# Mutating a minibinder against TIFA

The target was TRAF-interacting protein with FHA domain-containing protein A (TIFA).

Target sequence: MSTFEDADTEETVTCLQMTIYHPGQQSGIFKSIRFSSKEKFPSIEVVKFGRNSNMCQYTFQDKQVSRIQFVLQPFKQFNSSVLSFEIKNMSKKTSLMVDNQELGYLNKMDLPYKCMLRFGEYQFLLQKEDGESVESFETQFIMSSRPLLQ

Starting binder sequence: SKEFQERLAEIANKLIREYRNDPEFVPILKQLIRVLEYLAEFASEDDRKVIERLIEFVEEIVELYQ

The two are predicted to dock like this:
Amino acid sequence: MSTFEDADTEETVTCLQMTIYHPGQQSGIFKSIRFSSKEKFPSIEVVKFGRNSNMCQYTFQDKQVSRIQFVLQPFKQFNSSVLSFEIKNMSKKTSLMVDNQELGYLNKMDLPYKCMLRFGEYQFLLQKEDGESVESFETQFIMSSRPLLQ
Amino acid sequence: SKEFQERLAEIANKLIREYRNDPEFVPILKQLIRVLEYLAEFASEDDRKVIERLIEFVEEIVELYQ
């Protein structure tokens, strides 16, 4: 019948927006990344970034990137109504910078609402927008035409 | 007491974060629920309300991972 009322009451989901830059981005390193569109995951999904397409949800065509470079793992806490994320560096080759915080191999931290991620020449501006639902979340990639750091 | 309630919540949150990638995670959570149910039987009214909310939270996590 009518669906307009249901659309107005639908729960929003948390969105992780990732604006990315790499000086070699014109060479196809982001070939497997779909830009602008949103991709939905269950809230138990660990989102892995790296070179290996069998192990990672998001892959980079770049041999300098580890097979699994870093992961984002969602979690919920008793005192919180929102979905949170933990970021963990999985690379022995490179440190992961989260703003001014340096994460070595297997080091982890809670993901801020807005932060700059850096490893090698990769730059990610990550922005988390909270949603009402804790059962799922979305990712969205945006390619920057310019370096994110000056 | 308020201190007891806060401590219990802290322990539950830490346990969930520590074991969420363990293959025994759901059994561990079910054990936590049994312990919480036992504690609720002997708790004051205020403590029991918080314990029951915590049980609901842990059950929600179990549903996500089952």

All structures and outcomes here were computed predictions rather than laboratory measurements.

## Asn13Asp + Ile61Thr

Asn13Asp + Ile61Thr was predicted to be beneficial relative to the starting binder. On binder helix 1, Asn13 had rested against target Gln77 and hydrogen-bonded to the backbone of target Phe78. Asp13 kept these contacts and also packed against Phe78, while binder Arg20 gained a hydrogen bond to the backbone of target Pro74. Position 61, on helix 3, made no lasting target contact. This mutant alone could not separate the mutations, and it became the reference, the best design so far and the basis for the next comparison.

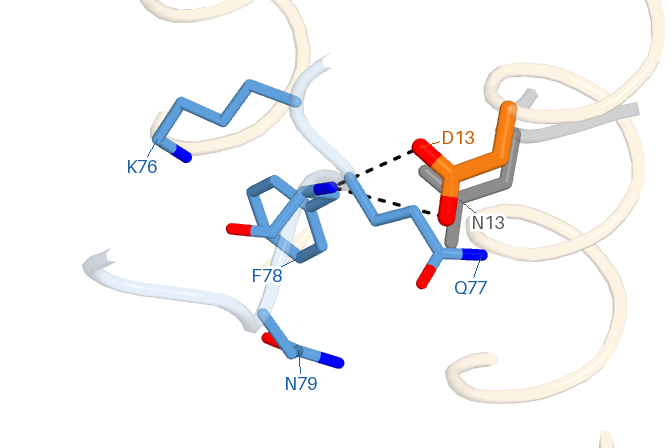
Asn13Asp near target Gln77 and Phe78, with the old side chain gray, the new one orange and target residues blue. Each close-up shows one of several predicted models, with close polar atoms joined by dashes; a bond that most other predictions lack is treated as absent in the text.

## Leu64Lys

Predicted affinity increased with Leu64Lys. The leucine, on helix 3, had only grazed target Ser43 and Ile44, whereas lysine packed against Ile44 and formed a salt bridge with target Glu135. Lysine probably suited this spot because its hydrocarbon stem can cover a nonpolar neighbor while its charged tip reaches an acid. This mutant became the reference.

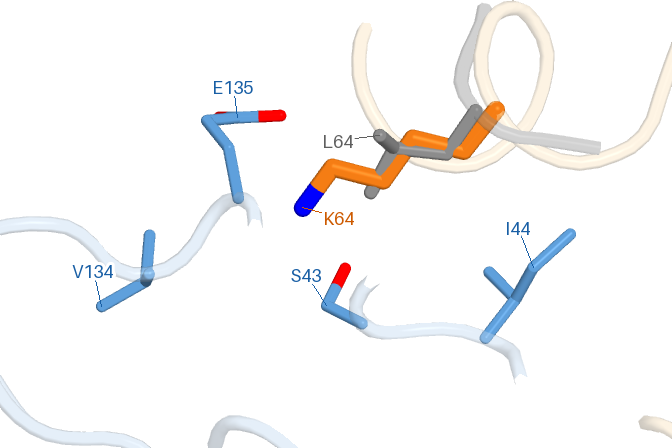
Leu64Lys near target Ser43, Ile44 and Glu135.

## Arg17Tyr + Arg20Lys + Tyr65Thr

Arg17Tyr + Arg20Lys + Tyr65Thr was predicted to be strongly deleterious and was discarded. In the reference, binder Arg17 lay against target Phe75 and formed salt bridges with target Glu86 and Asp110. Binder Arg20 also paired with Glu86 and hydrogen-bonded to target Gln73 and the Pro74 backbone, while binder Tyr65 leaned on target Ile44. The mutant could not be placed reliably, so its contacts were unknown. Losing positive charge beside an acidic patch was a plausible cause, but any of the mutations could have contributed.

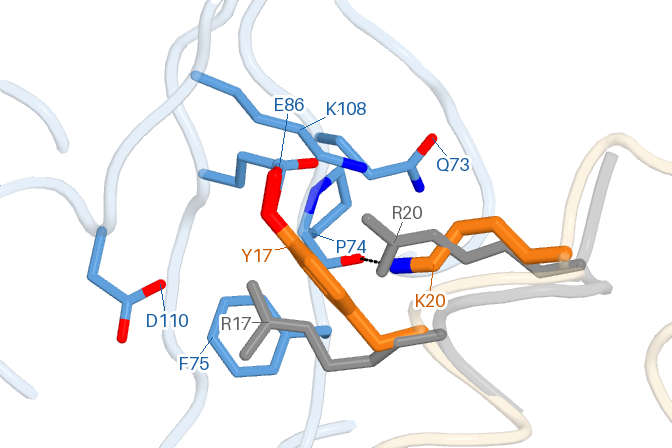
Arg17Tyr and Arg20Lys near target Gln73, Phe75, Glu86 and Asp110.

## Glu6Lys + Leu54Met + Lys64Leu

With Glu6Lys + Leu54Met + Lys64Leu, predicted binding was reduced, and the reference stayed. Binder position 6 made no persistent target contact, and Met54 sat against target Phe78 as leucine had. Leu64 still touched target Glu135 but lost the salt bridge and the packing on target Ile44. That reversal of the earlier gain was the likeliest explanation.

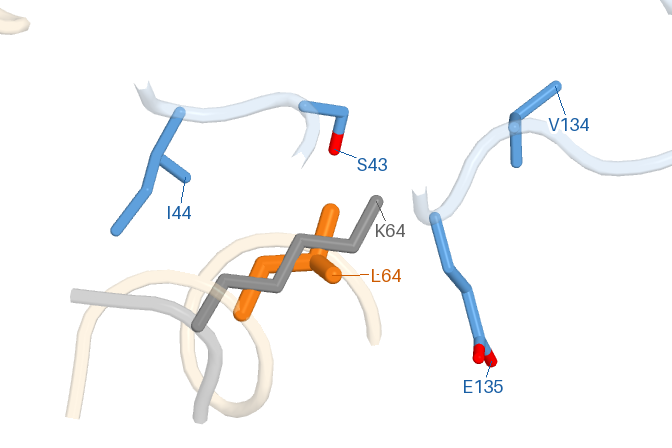
Lys64Leu near target Ile44 and Glu135.

## Leu54Lys + Lys64Arg

Leu54Lys + Lys64Arg was predicted to destabilize the complex greatly and was dropped. Binder Leu54 had contacted target Phe78, and Lys64 had engaged target Ile44 and Glu135, but no trustworthy arrangement emerged for the mutant. Arginine preserved the charge at 64, so suspicion fell more on the new charge at 54, where a nonpolar side chain had met Phe78. Neither mutation was tested alone.

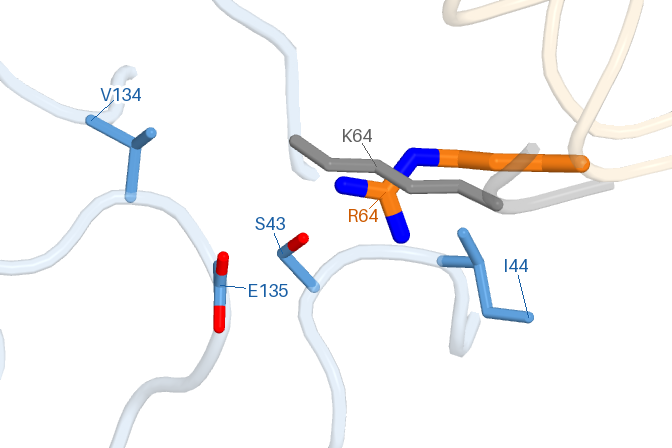
Lys64Arg near target Ile44 and Glu135.

## Asp13Asn

The reversion Asp13Asn was expected to hurt, so aspartate stayed. Both residues packed against target Gln77 and hydrogen-bonded to the Phe78 backbone, leaving the difference unexplained by contacts. A charged carboxylate may accept that hydrogen bond more strongly than a neutral amide. Because binder Thr61 remained, this mutant showed that Asp13 mattered in its own right.

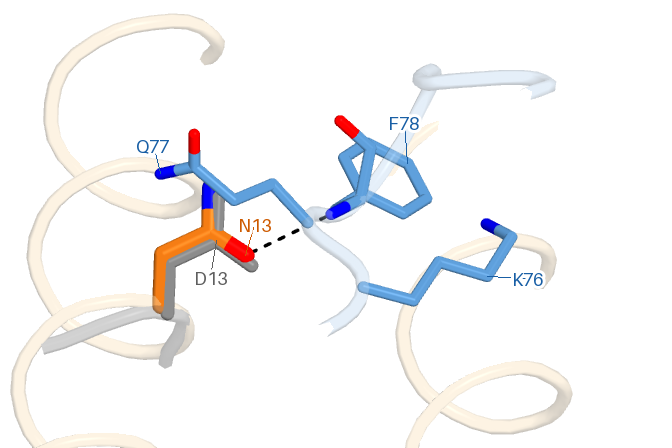
Asp13Asn near target Lys76, Gln77 and Phe78.

## Arg17Tyr + Lys64Tyr

Predicted affinity decreased sharply with Arg17Tyr + Lys64Tyr, which was not kept. The modelled placement was too uncertain to reveal new contacts. Neutral tyrosines could not, however, reproduce the salt bridges from Arg17 to target Glu86 and Asp110 or from Lys64 to target Glu135, so charge pairing probably suffered on both helices.

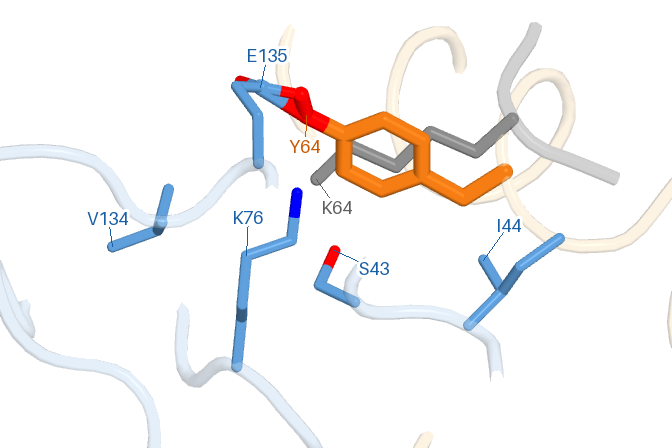
Lys64Tyr near target Ile44, Lys76 and Glu135.

## Asp13Asn + Leu15Thr

Asp13Asn + Leu15Thr was predicted to be deleterious and was set aside. Asn13 again retained the contacts with target Gln77 and Phe78, and neither residue at binder position 15 engaged the target. The result matched that of Asp13Asn alone, so it revealed little about threonine.

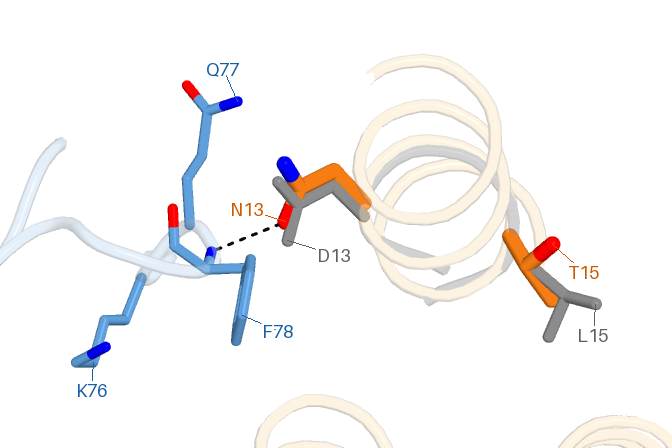
Asp13Asn and Leu15Thr, with target Lys76, Gln77 and Phe78.

## Arg17Met + Arg20His + Val50Trp

Predicted binding was greatly reduced by Arg17Met + Arg20His + Val50Trp, and the reference stood. No dependable binding geometry was found. Methionine is uncharged and histidine mostly so, making them poor substitutes for arginines paired with target Glu86 and Asp110. Binder Val50 had only brushed target Phe78, and a bulky tryptophan might also have crowded it.

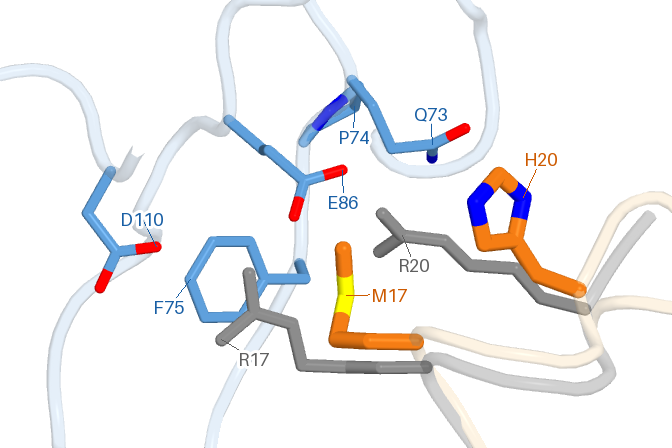
Arg17Met and Arg20His near target Gln73, Phe75, Glu86 and Asp110.

## Glu10Asp

Glu10Asp was predicted to be neutral and was not adopted. Neither acid at this helix 1 position held a contact with the target. Elsewhere, binder Asn21 lost its hydrogen bond to target Gln73, suggesting that this bond contributed little.

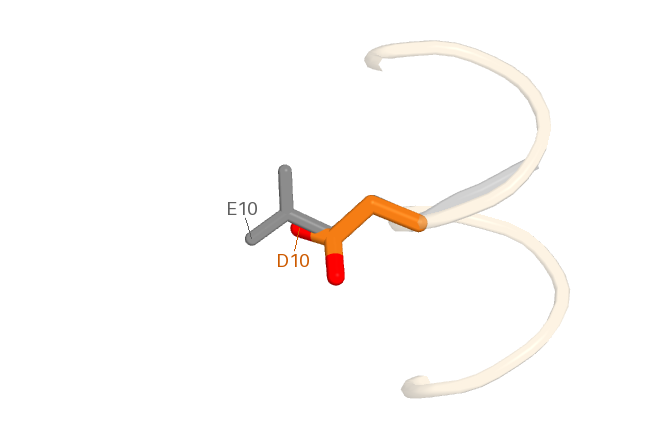
Glu10Asp, with no target residue close enough to draw.

## Leu54Met + Glu63Lys

Leu54Met + Glu63Lys was predicted to stabilize the complex and became the reference. Met54 packed against target Phe78 like the leucine before it, position 63 made no steady target contact, and binder Arg20 lost its hydrogen bond to the target Pro74 backbone. These contacts did not explain the gain. Flexible methionine may have fitted Phe78 better, or the charge reversal may have suited nearby target acids. Leu54Met had also appeared in a losing mutant and could not be given the credit alone.

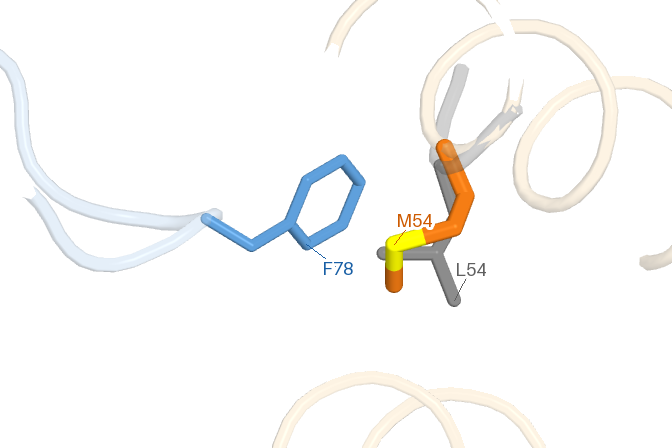
Leu54Met beside target Phe78.

## Ala12Val + Lys14Glu + Glu60Ser

Predicted binding improved with Ala12Val + Lys14Glu + Glu60Ser, and this mutant became the reference. None of these positions on binder helices 1 and 3 touched the target consistently, before or after. An indirect effect on helix packing or charge distribution was possible, but the contacts offered no explanation.

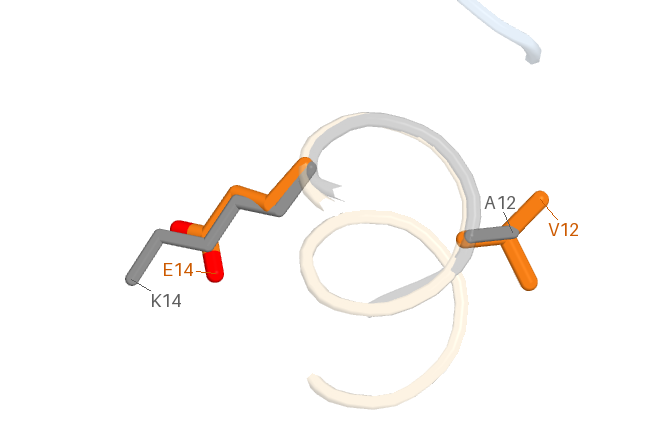
Ala12Val and Lys14Glu, with no target residue within drawing range.

## Glu10Asp + Ser44Asp

Glu10Asp + Ser44Asp left predicted binding essentially unchanged and was not retained. Position 10 on helix 1 and position 44 in a binder loop lacked stable target contacts in either form, consistent with their tolerance of mutation.

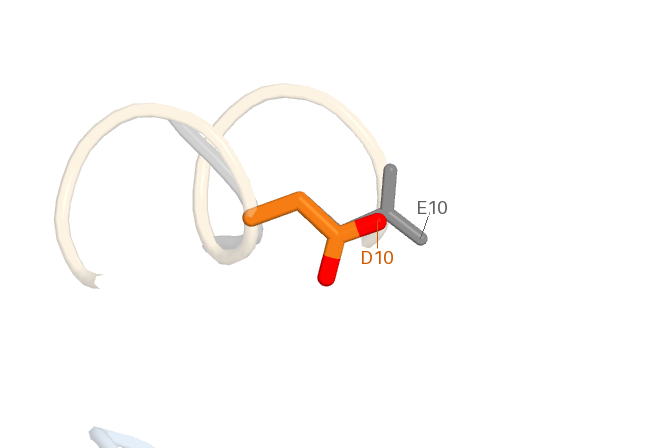
Glu10Asp, with no target residue near enough to show.

## Leu15Ile

Leu15Ile was expected neither to help nor to hurt, so leucine stayed. It exchanged similar hydrophobic side chains on helix 1, and neither made a lasting contact with the target.

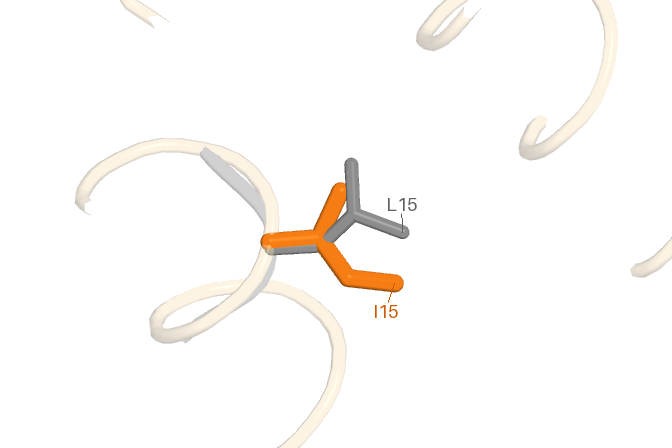
Leu15Ile, with no target residue close enough to appear.

## Tyr38Glu + Ser44Asp + Glu56Ala

Predicted affinity stayed about the same with Tyr38Glu + Ser44Asp + Glu56Ala, which was not carried forward. These binder positions, on helix 2, a loop and helix 3, had no regular target partners before or after, which probably explained why such different side chains were tolerated.

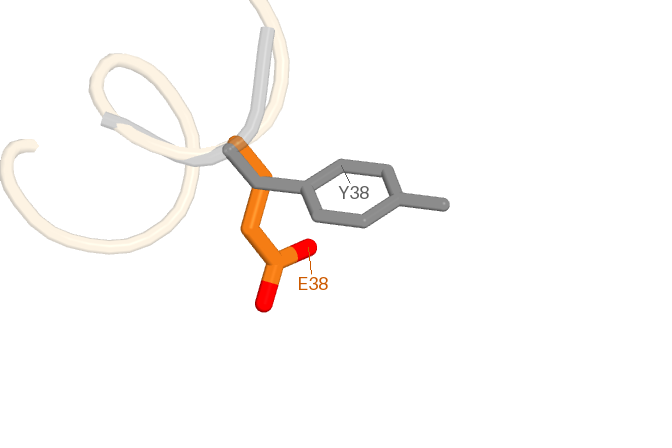
Tyr38Glu, with no target residue near enough to draw.

## Asn21Asp

Asn21Asp was predicted to be neutral, and the reference was kept. In a binder loop, Asn21 had hydrogen-bonded to target Gln73, whereas aspartate only skimmed it. Once again, that bond appeared dispensable.

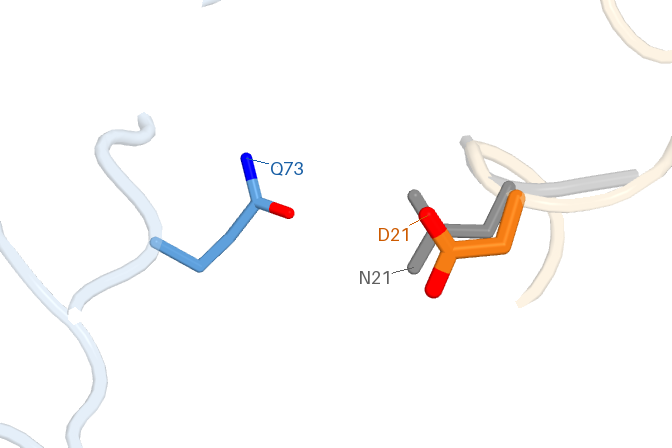
Asn21Asp beside target Gln73.

## The final design and what the predictions favored

The best design was the reference reached with Ala12Val + Lys14Glu + Glu60Ser, which also carried Asn13Asp, Leu54Met, Ile61Thr, Glu63Lys and Leu64Lys. Its predicted binding was far better than the starting binder's, and its interface was modelled with confidence.

Final binder sequence: SKEFQERLAEIVDELIREYRNDPEFVPILKQLIRVLEYLAEFASEDDRKVIERMIEFVESTVKKYQ

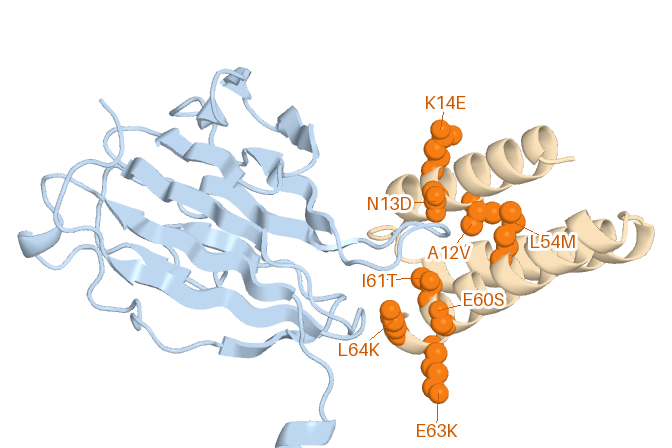
The final complex, with the target pale blue, the binder pale orange and side chains that differ from the start as orange spheres.

The predictions favored a binder that surrounded target Phe78 with largely nonpolar surface, supplied here by Ala9, Val50, Met54, Phe57 and presumably the stem of Arg53. Phe57 also lay against target Lys76 and Gln77. Beside this cluster, aspartate was preferred to asparagine at binder position 13, which hydrogen-bonded to the Phe78 backbone.

They also favored long, positive side chains facing the target's acids: Arg17 toward Glu86 and Asp110, Arg20 toward Glu86, and Lys64 toward Glu135, with Lys64 and Tyr65 covering target Ile44. Single mutations supported Asp13 and Lys64 directly, whereas the case for the arginines rested on combined mutants. The changes to avoid were removing these charges and, more tentatively, placing a charge at position 54 against target Phe78.